# Changing a nanobody against GrlR

The nanobody covered a surface of GrlR, a negative regulator of bacterial type III secretion, formed mostly by β-strands and edged by loops. Small and aliphatic side chains lay there among polar ones.

Target: MTVEALWSVEFVSNAGDVGAGVAIFENGNIYGGDGTYYYTGKYKIANSQVDATVKVVHYAGQPLSIFGHDPQPFDLTIGGPVSDSVMNLAGIRMDDVSKHMGLRLTKRAELP

Starting nanobody: EVQLVESGGGLVQAGGSLRLSCVASGITSSIYNMAWYRQPPGNERDWVATIFGGRKYYADSVKGRFTVSRDNAKNTLYLQMNSLEPEDTATYYCWDFQFIIWGQGTLVTVSS

Co-folded model of the target and the binder:
């Protein structure tokens, strides 16, 4: 099973705020974004688990994330079981471990 | 579907100890990424402790007194609460990051 693909991402914070974006997993790297923030990161696969670190950077619109007012870049650590079609992952803010999120990734396209 | 059921709450005197359990059912994935929250009477839900990827994090107010742990064979998350204070009085909830689901809560009352 491979995680290399384009994925849609639906995410929910511990406060219940929701968002969505897209992400590409390729060769240990993550690239993606939504209408307000872009994402870059790295992932590793071991024991049927994905572990990732992702930087989130404001590029457009109001700097409001699912965690609130976030004009400065922040890092997420993300993990959970791998799957070929839908991955249900969890994330926390590295700068504030009280800020948690759930992420549902759905595979949408193979990479060209 | 994942369902979470908390138990182990009750009345305890200040300085006492209590162990809460959160049993996950509807098992389709690991329960490694879960957290405890609490809601004091008439107040907002506050973060207490988290297990994420084998790491444990605690709110400052409970650090050194509470311990989060898990038993994977029983799909159960635990919260060991020692040196309880009246300010720990709350309904305690567990939260699963992967399925974005809350338990129904278990009441802890700490009397002086």
């Amino acid at each position: 099973m491979t995680v290399e693909a384009l994925w849609s991402v639906e995410f929910v914070s511990n406060a219940g705020d929701v968002g969505a974006g897209v992400a590409i997993f390729e060769n240990g790297n993550i690239y993606g974004g939504d209408g307000t923030y872009y994402y870059t990161g790295k992932y590793k696969i071991a024991n049927s688990q994905v572990d990732a670190t992702v930087k989130v950077v404001h590029y457009a619109g109001q700097p409001l994330s699912i965690f609130g007012h976030d004009p400065q870049p922040f890092d997420l650590t993300i993990g959970g079981p791998v799957s070929d079609s839908v991955m249900n992952l969890a994330g926390i803010r590295m700068d504030d471990v009280s800020k948690h999120m759930g992420l549902r990734l759905t595979k949408r396209a193979e990479l060209p | 579907e994942v369902q979470l059921v908390e138990s182990g709450g009750g009345l305890v005197q200040a300085g006492g100890s209590l162990r809460l359990s959160c049993v996950a059912s509807g098992i389709t994935s690991s329960i490694y990424n879960m957290a405890w929250y609490r809601q004091p009477p008439g107040n907002e839900r506050d973060w207490v402790a988290t297990i994420f990827g084998g790491r444990k994090y605690y709110a400052d107010s409970v650090k050194g007194r509470f311990t989060v742990s898990r038993d994977n064979a029983k799909n159960t998350l635990y919260l060991q609460m020692n040196s309880l204070e009246p300010e720990d009085t709350a309904t305690y909830y567990c939260w699963d990051f992967q399925f974005i689901i809350w338990g129904q809560g278990t009441l802890v009352t700490v009397s002086s």

Residues were numbered sequentially along each chain, rather than by an antibody scheme. All structures and binding effects were computed, and only experiments could confirm them. Each mutant was made from, and compared with, the best design so far, called the template.

## W95S

W95S in the binder's CDR3 was predicted to weaken binding greatly. The tryptophan had rested against target S13, N14 and H100, whereas serine made no lasting contact. Binder W47 and T50 also lost their hold on H100, suggesting that the large ring helped organize this patch.

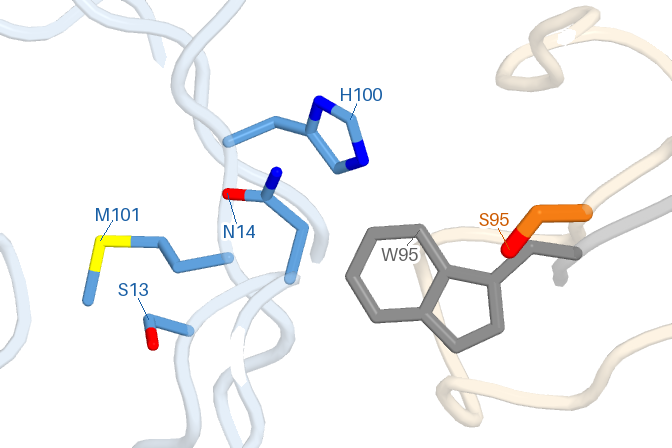
W95S near target S13, N14 and H100, with the old side chain gray, the new one orange and target residues blue. In every panel, a dashed line is a polar contact in that particular model; only those that persist from model to model count as bonds in the text.

## F97Y

Where F97Y was made in CDR3, predicted affinity fell steeply. Phenylalanine had touched target A90, I92 and H100, and tyrosine kept only the latter two. Binder N33 also lost target A90, and binder Y37 lost target N14. The added hydroxyl may have been hard to accommodate in this largely nonpolar spot.

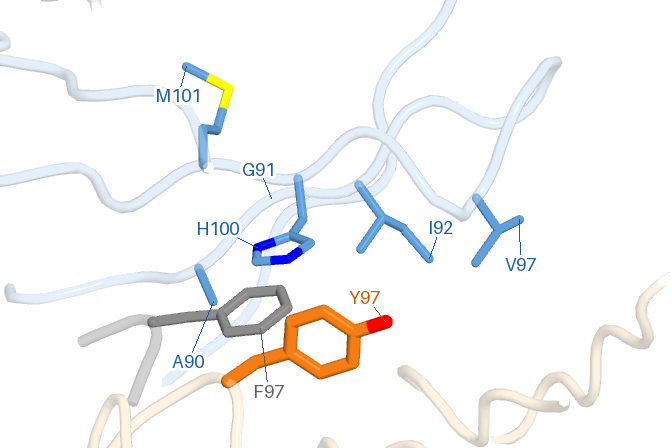
F97Y with target A90, I92 and H100.

## F97S

F97S gave a worse binder in the model. Serine retained target A90 but lost I92 and H100, probably for lack of reach. New contacts, from binder Y32 to target Q49 and binder T50 to target H100, did not make up for this.

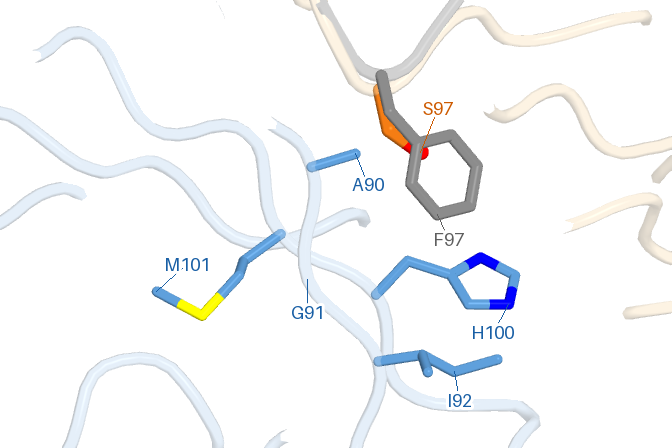
F97S beside target A90, I92 and H100.

## Q98H

Swapped into the template's CDR3, Q98H severely impaired predicted binding. Glutamine had lain against target N88 and hydrogen-bonded to its backbone. The mutant could not be placed reliably on the target, so the histidine's contacts were unknown.

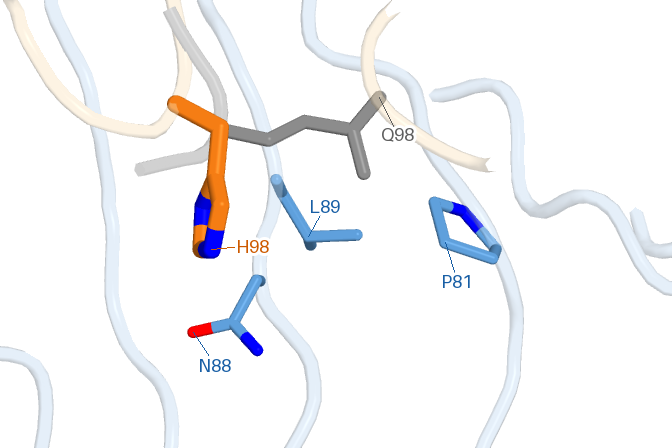
Q98H near target P81, N88 and L89.

## I100H

I100H, also in CDR3, was flagged for a large predicted loss of affinity. Isoleucine had sat against target V12 and G102, and the mutant found no dependable binding position. A polar ring was plausibly a poor partner for this nonpolar patch.

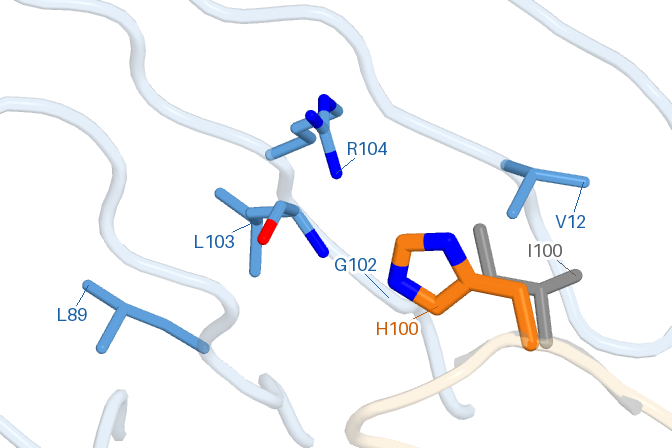
Binder I100H with target V12 and G102.

## A35E

The A35E variant's computed affinity sank far below the template's. This CDR1 alanine had only grazed target H100, and the glutamate model was too uncertain to show contacts. A longer, charged side chain may have crowded the binder residues around that histidine.

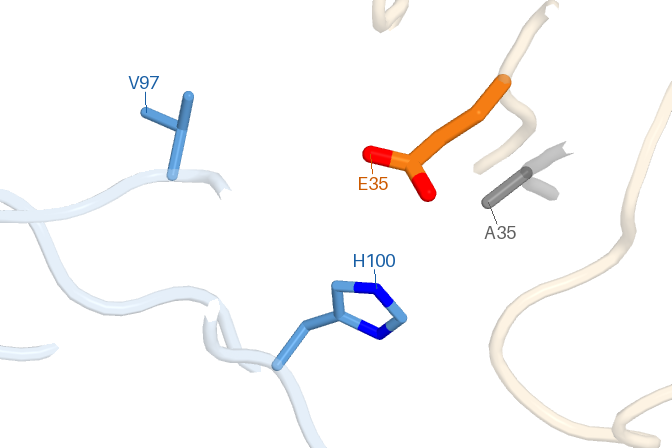
A35E near target V97 and H100.

## N33K

N33K in CDR1 was expected to weaken binding sharply. Asparagine had leaned on target A90, while lysine yielded no trustworthy complex. An alanine offers nothing to balance a charge, which may have been the difficulty.

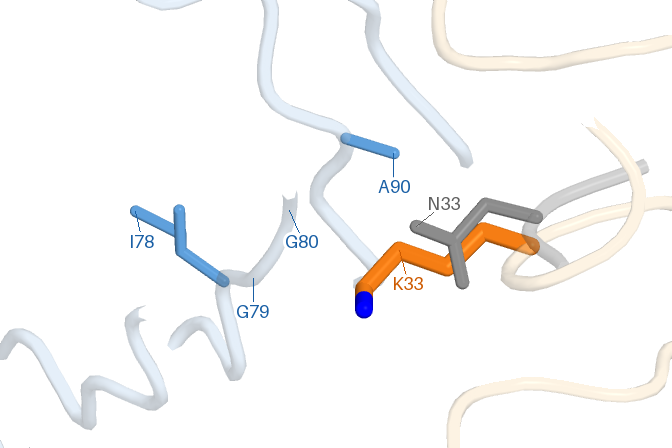
N33K with target G79, G80 and A90.

## N33S

With N33S, predicted affinity climbed, and this mutant became the template. Serine only brushed target A90, but neighboring binder Y32 gained contact with target G79 and G80. The change may have let the loop settle against these glycines, which leave the backbone accessible.

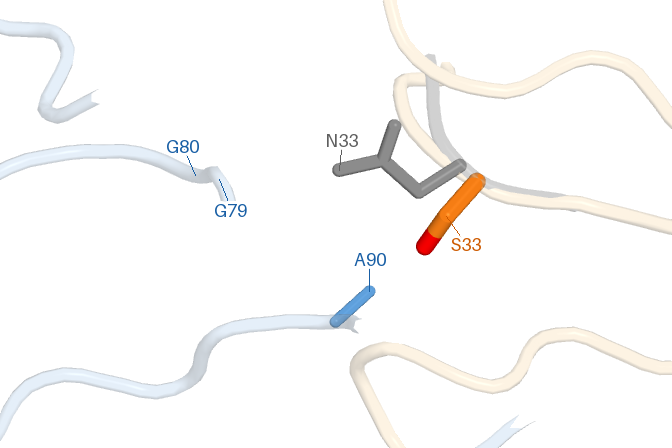
N33S beside target G79, G80 and A90.

## Y32N

Y32N in CDR1 brought little change in modelled binding, and Y32 was kept. Tyrosine had hydrogen-bonded to target D51 and covered G79 and G80, whereas asparagine held no consistent contact. Binder Q98 also lost a contact it now made with target P81. These contacts seemed dispensable, casting doubt on Y32 as the reason for the N33S gain.

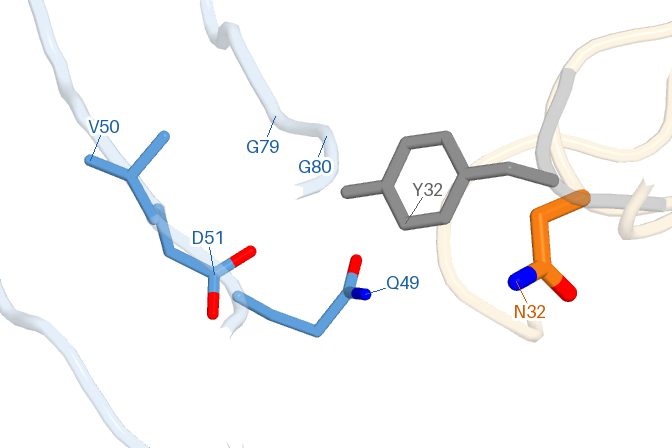
Y32N near target D51, G79 and G80.

## Q98L

Introduced into the N33S template, Q98L greatly impaired predicted binding. Leucine kept target P81 and N88 and added L89 and A90, but could not form the hydrogen bond to the N88 backbone. Binder W95, F97 and F99 lost target S13, M101 and N88, respectively. Extra nonpolar contact apparently could not offset a less well seated CDR3.

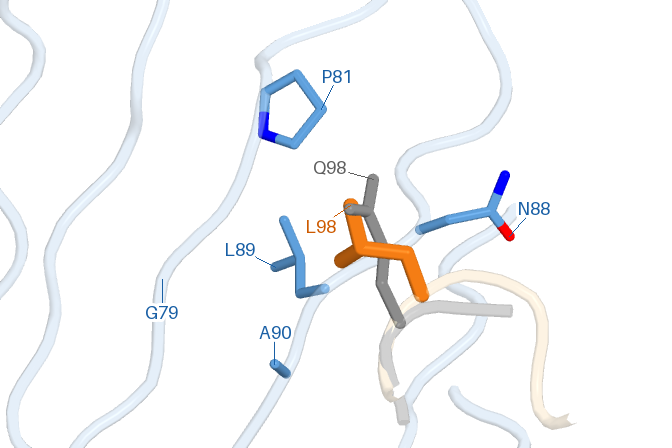
Q98L with target P81, N88, L89 and A90.

## F97N

F97N was flagged for a predicted drop in affinity. Asparagine kept target A90 and H100 but lost I92 and M101, and binder W95 came away from target S13 and H100. Together with the tyrosine and serine mutants, this suggested that the site preferred a large, wholly nonpolar side chain.

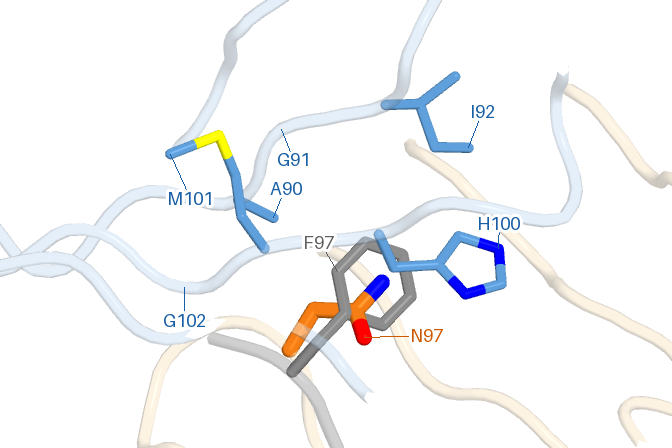
F97N with target A90, I92, H100 and M101.

## T28I

The T28I variant's computed affinity rose above the template's, and the change was carried forward with N33S. Neither residue at this CDR1 position touched the target consistently, and binder Y37 lost its packing against target H100. The contacts did not explain the gain.

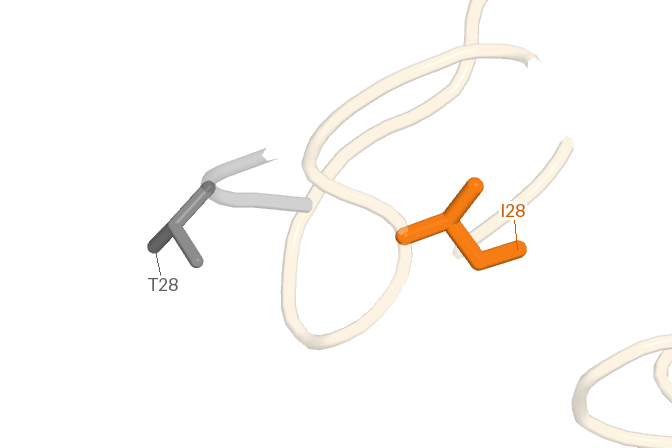
T28I, with the old binder laid onto the new pose and no target residue near enough to draw.

## S33Y

S33Y was predicted to strengthen binding, and it joined T28I in the template. Where serine had skimmed target A90, tyrosine covered G79, G80 and A90 and hydrogen-bonded to the G80 backbone. The glycines probably left room for the ring to lie close to the strand. Binder R55 gained a hydrogen bond to target T77 and binder Y37 packed against target H100 again, although binder Y32 lost target G79 and binder F97 lost target M101.

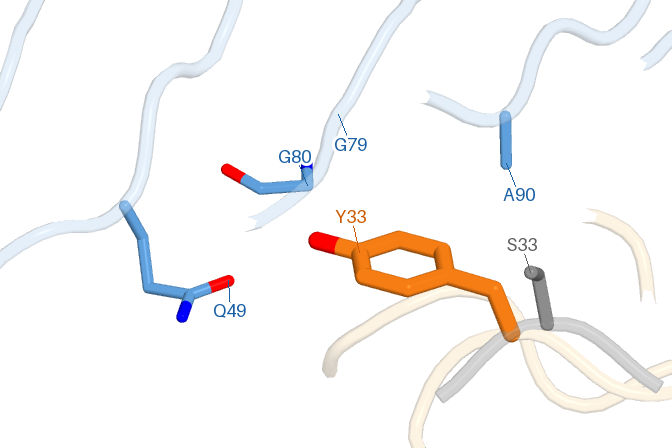
S33Y with target G79, G80 and A90.

## F52L

Where F52L was made in CDR2, modelled affinity dropped a long way. Phenylalanine had spanned target T77, I78, A90, G91 and I92, while leucine reached only A90 and I92. Binder F99 lost target N88, and a new hydrogen bond from binder Y33 to target Q49 did not compensate. Bridging both strands seemed to need the broad ring.

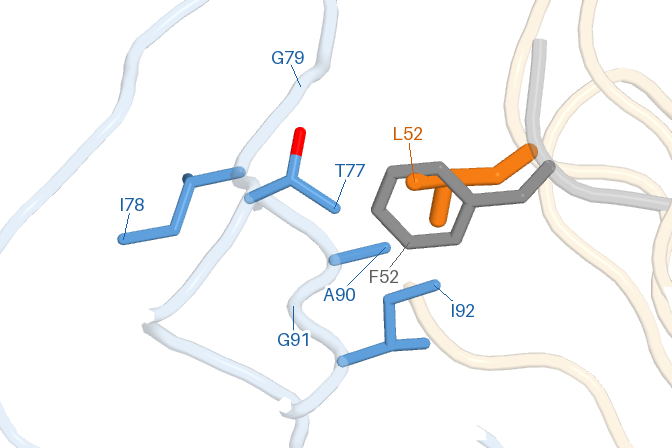
F52L with target T77, I78, A90, G91 and I92.

## Q98Y

Q98Y gave a much worse binder in the prediction. Tyrosine touched target P81 and N88 as glutamine had, but lacked the backbone hydrogen bond. As with leucine, binder F99 lost target N88, hinting that the neighboring part of the loop had been disturbed.

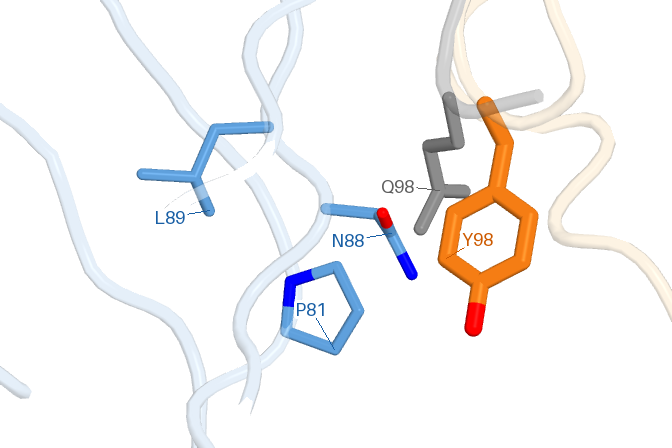
Q98Y beside target P81 and N88.

## Y33E

Placed in the template, Y33E strongly impaired computed binding. Glutamate kept only target A90, giving up both glycines and the G80 hydrogen bond, and binder R55 lost its bond to target T77. With lysine also having fared badly, charge of either sign appeared unsuited to this position.

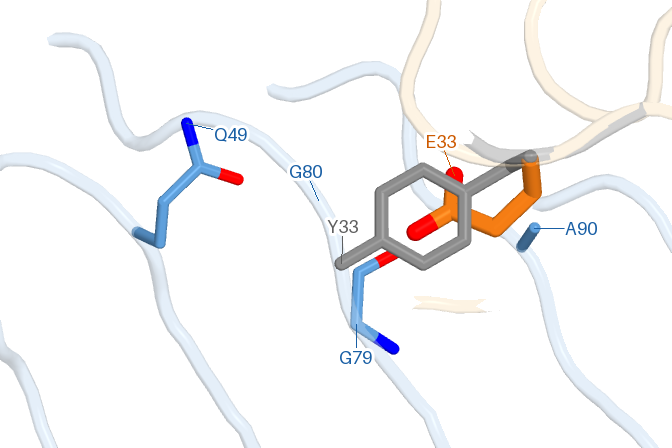
Y33E near target G79, G80 and A90.

## Q98H with I28 and Y33

Q98H, made on this later template, was flagged for a large predicted affinity loss. Histidine kept target N88 and even the backbone hydrogen bond, but lost P81, and binder F99 again lost target N88. The bond alone was therefore not enough. Glutamine's slim, flexible shape probably mattered too.

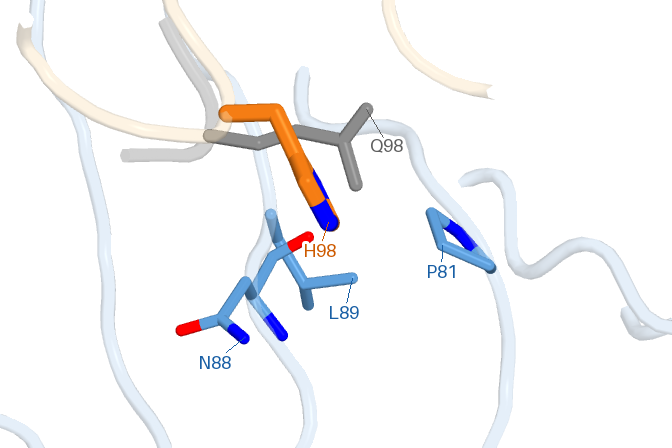
Q98H with target P81, N88 and L89.

## What the predictions favored

The best design was T28I/N33Y, with position 33 reached by way of serine. It was predicted to bind far better than the starting nanobody, and its interface was modelled with confidence.

Final nanobody: EVQLVESGGGLVQAGGSLRLSCVASGIISSIYYMAWYRQPPGNERDWVATIFGGRKYYADSVKGRFTVSRDNAKNTLYLQMNSLEPEDTATYYCWDFQFIIWGQGTLVTVSS

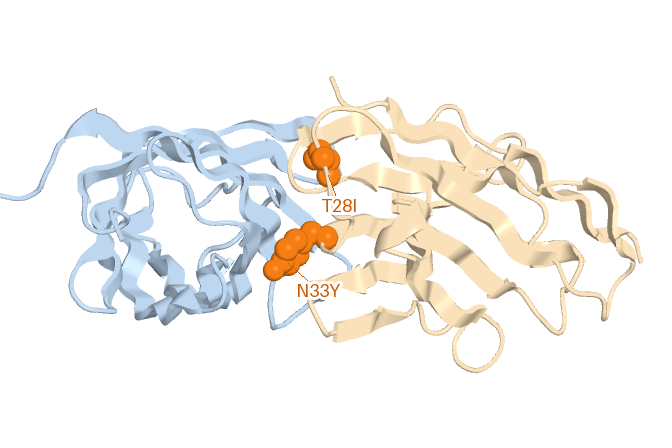
The whole final complex, with the target pale blue, the binder pale orange and side chains that differ from the start as orange spheres.

The predictions favored aromatic side chains across this face of GrlR. Binder F52 and F97 covered the region around target A90 and I92, and W95 lay against target N14 and H100. Binder Y37, W47 and T50 also surrounded that histidine, though they were never varied. Position 33 did best with tyrosine, which covered target G79 and G80 and bonded to the backbone.

Elsewhere in the binder, the models favored glutamine at 98 for target P81 and N88, nonpolar isoleucine at 100 for target V12 and G102, and small alanine at 35. Isoleucine at 28 helped for no visible reason, and Y32 appeared replaceable. The changes to avoid, by these predictions, were charge at 33 or 35, smaller side chains at 52, 95 or 97, a hydroxyl on the ring at 97, histidine at 100, and leucine or a ring at 98.